# An antibody Fv against a Stenotrophomonas DUF6966 protein

We begin with an antibody Fv modelled against a mostly helical surface of its target, a DUF6966 domain-containing protein from Stenotrophomonas. Every structure and effect here is predicted, and nothing comes from a binding measurement.

The target: MSSANRALHAVVSELEALLRGDGERHWADWMRRVITQLEQGNPGAPESLLRAYGGMGSFNDLALGQDYSNGHFQWKADAGELNDRLDALRGRAWELARAIRDGTPGPR

The starting design: VH: QVQLVQSGAEVKKPGASVKVSCKASGYSFNIYSINWVRQAPGQGLEWMGEIDPEYGTTYYDEKFQGRVTMTRDTSISTAYMELSRLRSDDTAVYYCARRGFFRGSSFGYWGQGTTVTVSS VL: DIQMTQSPSFLSASVGDRVTITCRASQSISNYLAWYQQKPEKAPKRLIYKASLLSSGVPSRFSGSGSGTEFTLTISSLQPEDFATYYCQQYSSSPLTFGQGTKLEIK

Modelled complex:
């Protein structure tokens, strides 16, 4: 695995752990699939990650720390910190995936 | 630690231009938009526009159409806002602010502000 | 453009009071609303986004509620450092727009 692919793997692994730890199964499963592709040497892994990114309603719009356990919605006490960490990891993963894609054989 | 540090205060005459800089640190500059917001003395906050540093694409409020130019230099993680044909009612504090990733949130981090005074 | 209207424009209160500031959008903005606190000669500080999510480091006495067109910021027990001007802001669509502000003064 290349240095860039190892870096992406590390960040996406942290993303999966963060997402799964907060009960965000859908996006955690998405990250797990990207991790599997990276471990298999699948060159489509960066693009599979990038497909999660969009506008409102996509991975970009996700907020962690939701709590329904008291019969009504509230934010967890650490939701601000959770979302700061999510934002940093989400941004770093996107940057790495874009860099790997731009490094594939192409027009120049 | 995310930081936005702006250039110092400016005094200008009507008709001149001003260019304010905003140097970012503590994060990957290319992946968050930089927004410019101004505040005239005793007044509220007014959004001027934003720049996507990755592509250099800009979106301006129509109020500033033809007078504002937003640019960036990715090699030094710095955004710029230039306002031309200055008038006395352009006297304000000008802020840069970082929007959340892919516009998924609002302005979590702000520069310290740059006072621009336009007087004859 | 989406206009944001805050009320009241001025609020006089005592330490320990519960205060509520209201923000109304001219059309639905779902939950894409933020609240800022600004002290004199300082940059605004984001308190809340997604209508009710506290930014990190913001005291739990601040809370936000609402969706669609009606939003509130509540301070459950006012502290001396909370005397400031408060702004709501929509980030649902460009141009991004702020409310006119609410100045919270000591009684």
């Amino acid at each position: 695995m290349s240095s860039a692919n190892r870096a992406l793997h590390a960040v996406v692994s942290e993303l999966e752990a963060l997402l799964r730890g907060d009960g965000e199964r859908h996006w955690a499963d998405w990250m797990r699939r990207v991790i599997t592709q990276l471990e298999q040497g699948n060159p489509g892994a960066p693009e599979s990650l990038l497909r999660a990114y969009g506008g409102m309603g996509s991975f970009n719009d996700l907020a962690l720390g939701q709590d329904y356990s008291n019969g009504h919605f509230q934010w967890k006490a650490d939701a601000g910190e959770l979302n700061d960490r999510l934002d940093a990891l989400r941004g770093r993963a996107w940057e790495l995936a874009r860099a790997i894609r731009d490094g594939t054989p192409g027009p120049r | 630690q995310v930081q936005l540090v702006q250039s110092g205060a400016e005094v200008k005459k009507p008709g001149a231009s001003v260019k304010v800089s905003c140097k970012a640190s503590g994060y990957s500059f290319n992946i968050y938009s930089i927004n410019w917001v101004r505040q005239a003395p005793g007044q509220g906050l007014e959004w001027m526009g934003e720049i996507d540093p990755e592509y250099g694409t800009t979106y301006y409020d129509e109020k500033f159409q033809g007078r504002v130019t937003m640019t960036r230099d990715t090699s030094i993680s710095t955004a710029y806002m230039e306002l031309s044909r200055l008038r006395s009612d352009d006297t304000a504090v000008y802020y840069c602010a970082r929007r959340g990733f892919f516009r998924g949130s609002s302005f979590g981090y702000w520069g310290q502000g740059t006072t621009v005074t336009v007087s004859s | 453009d989406i206009q944001m209207t805050q009320s009241p424009s001025f609020l006089s209160a005592s330490v320990g009071d519960r205060v509520t500031i209201t923000c109304r959008a001219s059309q639905s903005i779902s939950n894409y609303l933020a609240w800022y606190q600004q002290k004199p000669e300082k940059a605004p500080k984001r308190l809340i986004y997604k209508a009710s999510l506290l930014s990190s480091g913001v005291p739990s006495r601040f809370s936000g509620s609402g969706s669609g067109t009606e939003f509130t910021l509540t301070i459950s027990s006012l502290q001396p450092e909370d005397f400031a001007t408060y702004y709501c802001q929509q980030y649902s669509s460009s141009p991004l727009t702020f409310g006119q502000g609410t100045k919270l003064e000591i009684k």

H: and L: mark the antibody's heavy and light chains, and target residues have no prefix. Numbering is sequential along each chain.

The heavy chain rests H:F101 against Y53, R90, G91 and W94, while salt bridges join H:E54 to R98 and H:R98 to D87. The light chain's CDR-L2 loop lies along W75, A79, G80 and E81. We compare each design with the parent, the best design so far.

## CDR-L2 and the heavy-chain contacts around W94

Take L:L53Q, at a leucine that lies against W75 and A79. Predicted affinity is far lower, and no reliable pose emerges. A polar amide probably suits this hydrophobic patch poorly, and the leucine stays.

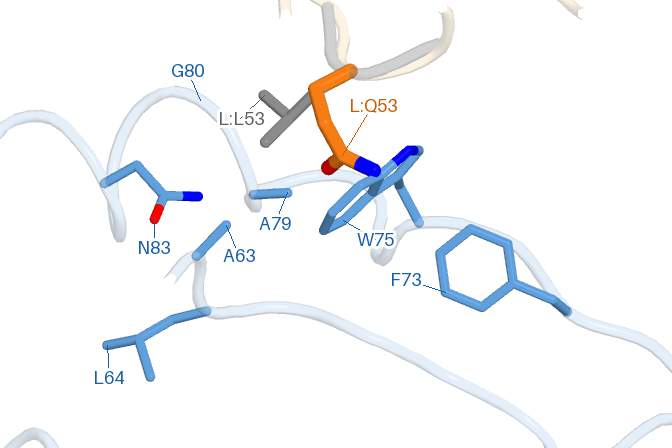
L:L53Q near W75 and A79, with the old side chain gray, the new one orange and target residues blue. In every panel, a dashed line is a polar contact in that particular model; some don't hold up in repeat predictions, and the text doesn't count them.

Now consider H:I31V + L:S55A. The isoleucine rests on G91 and W94, and the serine just grazes G80. Computed binding goes up, and this design becomes the parent. H:V31 keeps both contacts and adds E95, L:A55 still brushes G80, and H:F102 loses Y53 and W94. Smaller side chains may fit more comfortably, but we cannot credit either mutation alone.

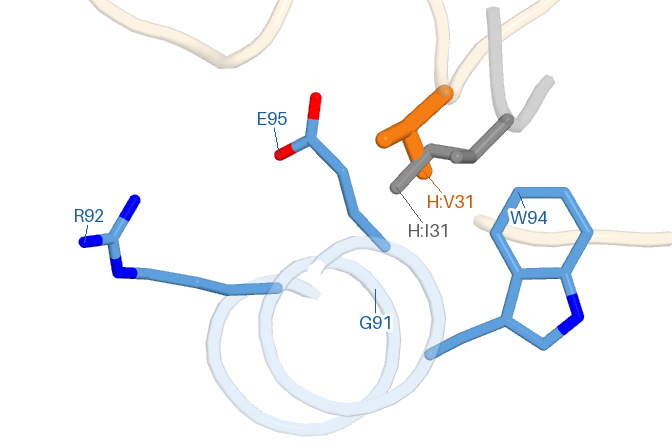
H:I31V beside G91, W94 and E95.

H:E54Q changes the glutamate paired with the target's R98. The design is far inferior by the score and cannot be placed with confidence. Glutamine has nearly the same shape, so the missing negative charge is the likely cause.

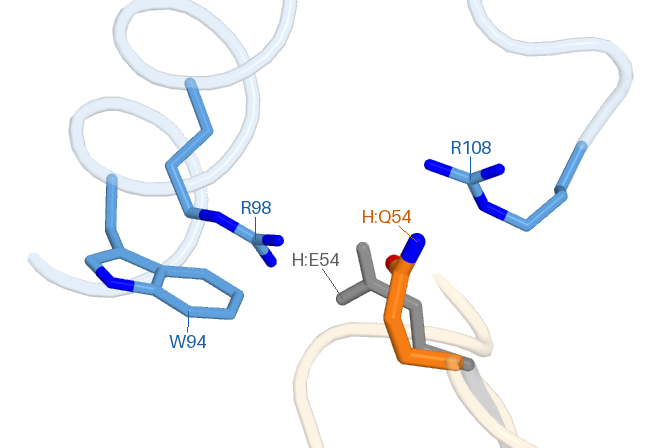
H:E54Q with W94 and R98.

In H:V31I + L:L53I, the valine on G91, W94 and E95 reverts, and the leucine on W75 and A79 becomes its isomer. Computed binding falls sharply, leaving the pose uncertain. Extra bulk and shifted branching may disturb the fit, though we cannot separate their effects.

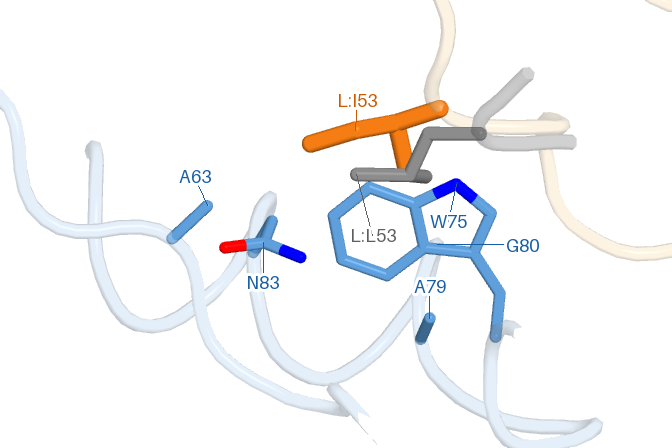
L:L53I near W75 and A79.

## CDR-L1 and the residues facing D87 and G80

L:N31D puts a charge where asparagine has no lasting target contact. Predicted affinity is higher, so the mutation joins the parent. The aspartate finds no steady partner either, and L:S56 loses its packing against G80. The contacts do not explain this gain.

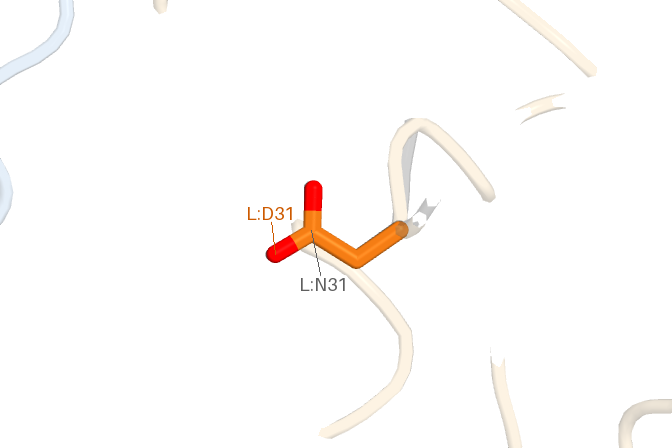
L:N31D, with no target residue close enough to show.

What about H:R98H, at the arginine that bridges to D87? It is expected to hurt badly, and we get no dependable pose. Histidine is shorter and mostly neutral, so it probably replaces neither arginine's reach nor its charge.

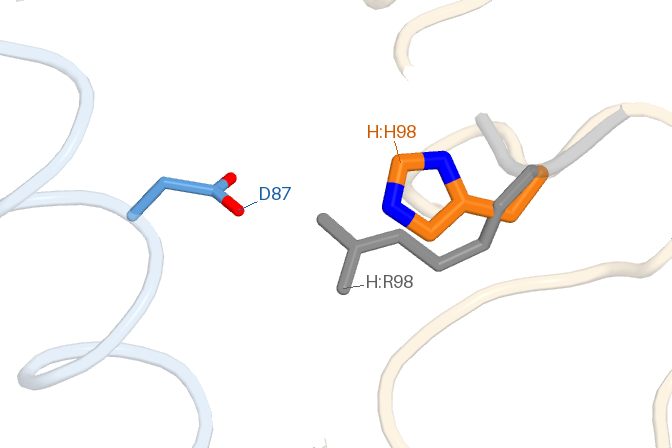
H:R98H opposite D87.

L:A55Y places an aromatic ring where alanine skims G80. Predicted affinity drops a long way, and the placement becomes unclear. There may simply be too little room for tyrosine.

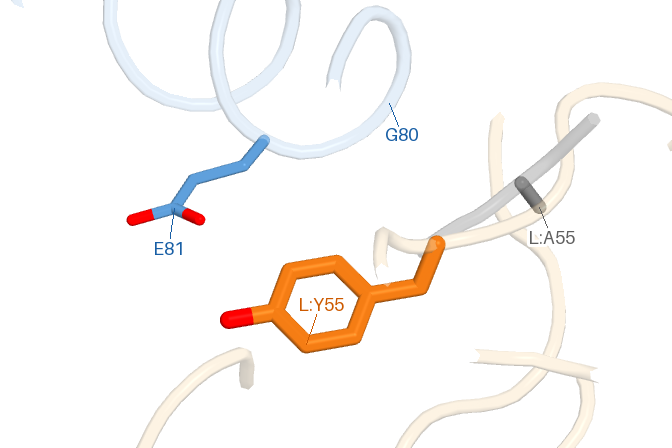
L:A55Y beside G80 and E81.

## CDR-H2, CDR-H3 and the light-chain contacts from W75 to E81

H:T57D + H:R99K alters two residues that make no consistent contact with the target. Computed binding is about the same, and the parent stays. Neither new side chain engages steadily, which may explain the tolerance. H:F102 gains packing with D61 and A63 and a backbone hydrogen bond to D87, so added contacts need not mean a better prediction.

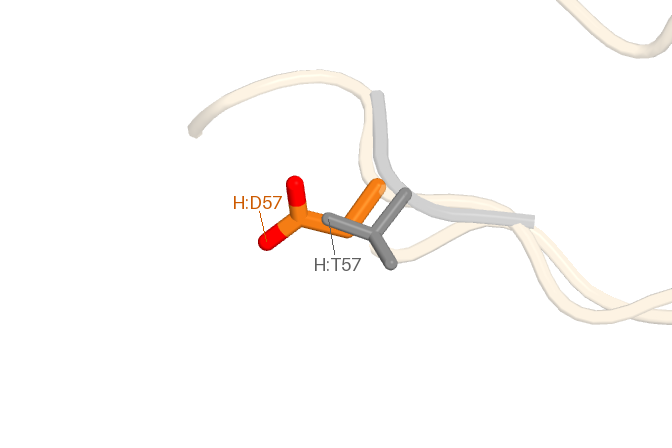
H:T57D, with no target residue near enough to draw.

In L:S52M + L:L53I, the serine hydrogen-bonds to W75, and the leucine covers W75 and A79. This design is inferior by the score. L:I53 keeps both neighbours, while L:M52 leans on W75 without the hydrogen bond. L:S56 also loses its hydrogen bond to E81. Those polar losses may outweigh new packing of H:F101 against N60 and H:F102 against R90.

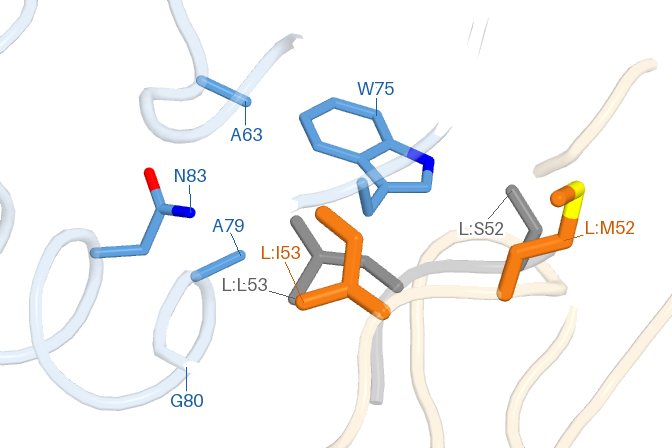
L:S52M + L:L53I near W75 and A79.

Next comes H:F101H + L:S52D. The phenylalanine sits among Y53, R90, G91 and W94 and makes a backbone hydrogen bond to D87, while the serine bonds to W75. Computed binding goes down steeply, with no convincing pose. A more polar ring could weaken the packing, and aspartate could be costly to bury beside W75.

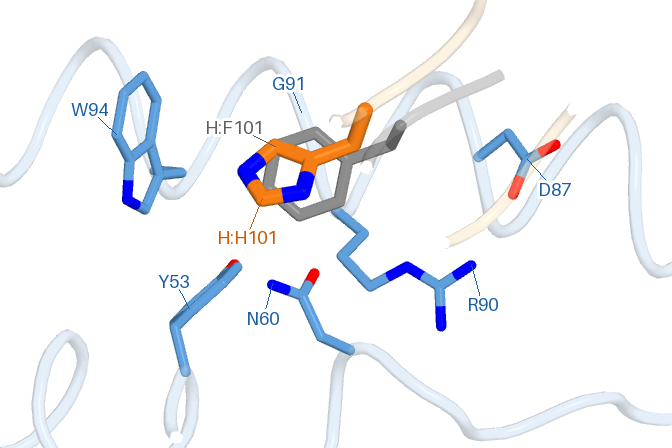
H:F101H among Y53, R90, G91 and W94.

L:S56L replaces a serine that both touches E81 and hydrogen-bonds to it. Predicted affinity is lower. Leucine keeps the contact but loses the bond, which suggests that the hydroxyl is useful beside this acidic residue.

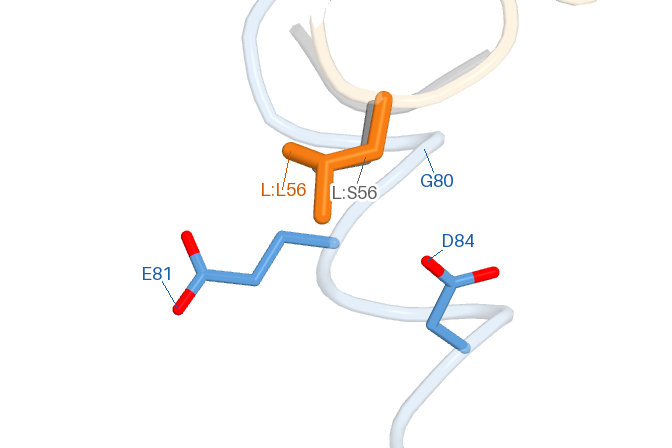
L:S56L with G80, E81 and D84.

H:F101S + L:S56N changes both the ring beside W94 and the serine bonded to E81. The pair is expected to hurt greatly, and the complex has no trustworthy arrangement. Losing the ring's broad hydrophobic surface is a plausible cause, although the asparagine may contribute.

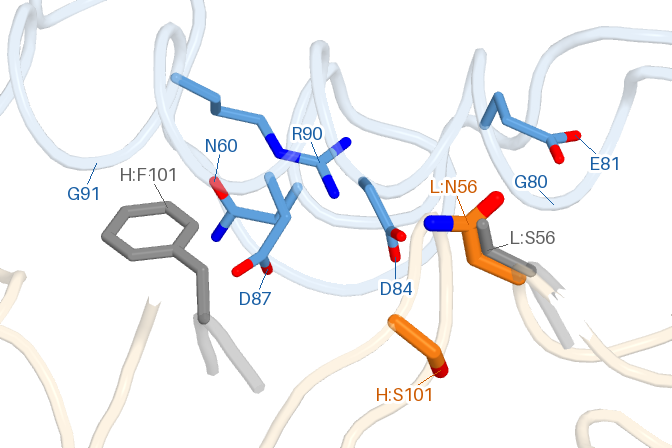
H:F101S + L:S56N with E81, D87, R90 and G91.

With L:A55L, we return to the alanine that lightly touches G80. The result is far inferior by the score, again without a reliable pose. Leucine and tyrosine fare alike despite their different chemistry, which points to size as the problem.

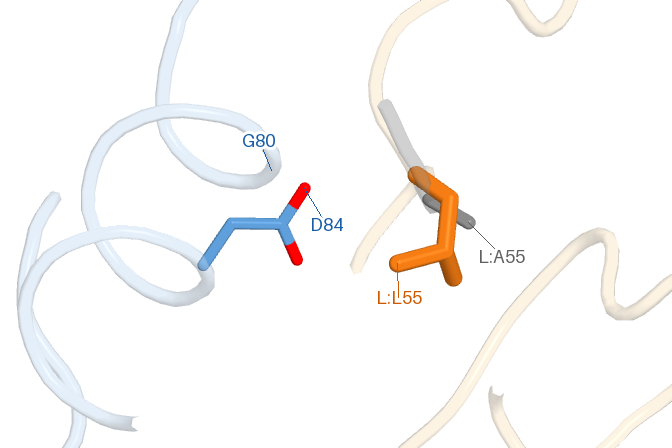
L:A55L near G80 and D84.

## CDR-H1 and the helix from D87 to E95

H:Y32F removes the hydroxyl from a tyrosine that hydrogen-bonds to the backbone of D87. Predicted affinity is essentially unchanged, and the parent keeps tyrosine. The phenylalanine rests against D87, perhaps compensating for the lost bond. The H:R98 salt bridge also disappears, so that arginine may matter for more than its bridge, possibly by supporting CDR-H3.

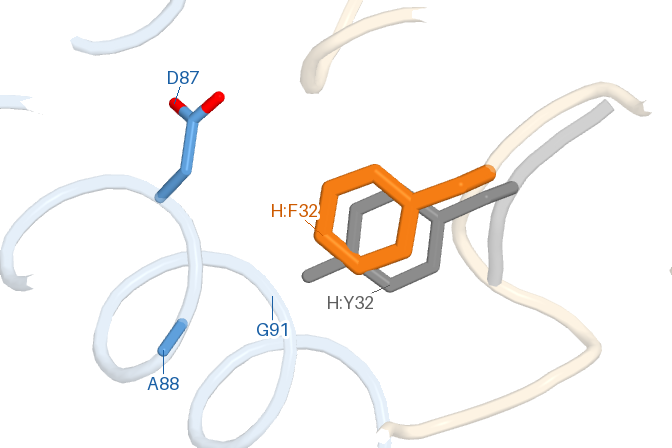
H:Y32F beside D87, A88 and G91.

H:V31Y + L:S52Y replaces the valine against G91, W94 and E95 and the serine bonded to W75. Computed binding is much weaker, and the antibody cannot be confidently positioned. Either ring could crowd a site that accommodates a small residue.

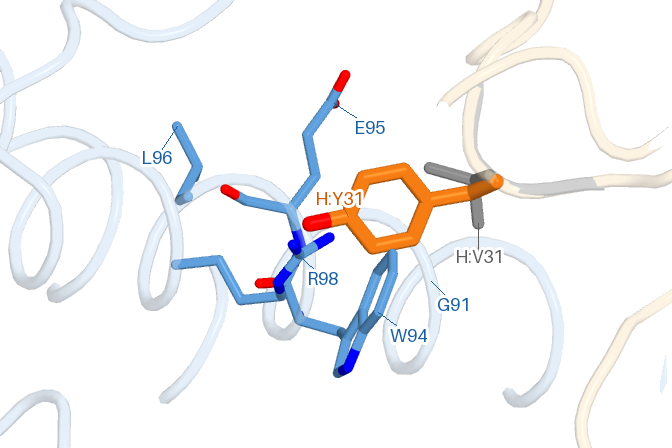
H:V31Y with G91, W94 and E95.

H:S28K + H:R98N changes the serine that hydrogen-bonds to E95 and the arginine paired with D87. By the score, it is greatly inferior, and its pose is unresolved. Losing arginine would fit what we saw with H:R98H, but the lysine's share is unknown.

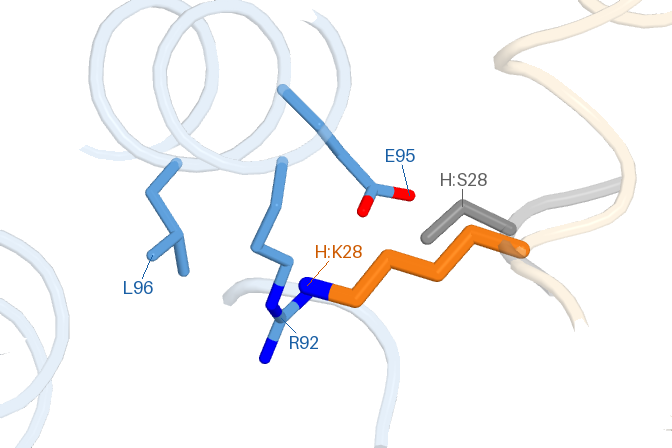
H:S28K near R92 and E95.

## The whole interface

The best design carries H:I31V + L:N31D + L:S55A. Its predicted affinity is far higher than the starting design's, and its interface is modelled with confidence.

Its sequence: VH: QVQLVQSGAEVKKPGASVKVSCKASGYSFNVYSINWVRQAPGQGLEWMGEIDPEYGTTYYDEKFQGRVTMTRDTSISTAYMELSRLRSDDTAVYYCARRGFFRGSSFGYWGQGTTVTVSS VL: DIQMTQSPSFLSASVGDRVTITCRASQSISDYLAWYQQKPEKAPKRLIYKASLLASGVPSRFSGSGSGTEFTLTISSLQPEDFATYYCQQYSSSPLTFGQGTKLEIK

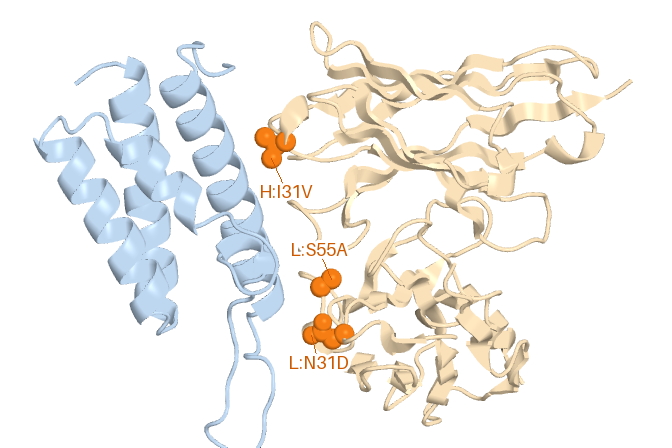
The final complex, with the target pale blue, the antibody pale orange and the side chains changed by H:I31V + L:N31D + L:S55A as orange spheres.

So what does this target want? The predictions favor hydrophobic side chains at two patches: phenylalanine at H:F101 and a compact valine at H:V31 around G91 and W94, and leucine at L:L53 against W75 and A79. The evidence for those two heavy-chain positions comes only from paired mutations.

Around the patches, they favor a negative charge at H:E54 facing R98, arginine at H:R98 near D87, and small hydrogen-bonding side chains at L:S56 for E81 and probably L:S52 for W75. Aspartate is preferred at L:D31 for reasons the contacts leave open, and H:Y32 can do without its hydroxyl. They argue against adding bulk at L:A55, making the hydrophobic contacts polar, or replacing the charged partners of R98 and D87 with neutral residues.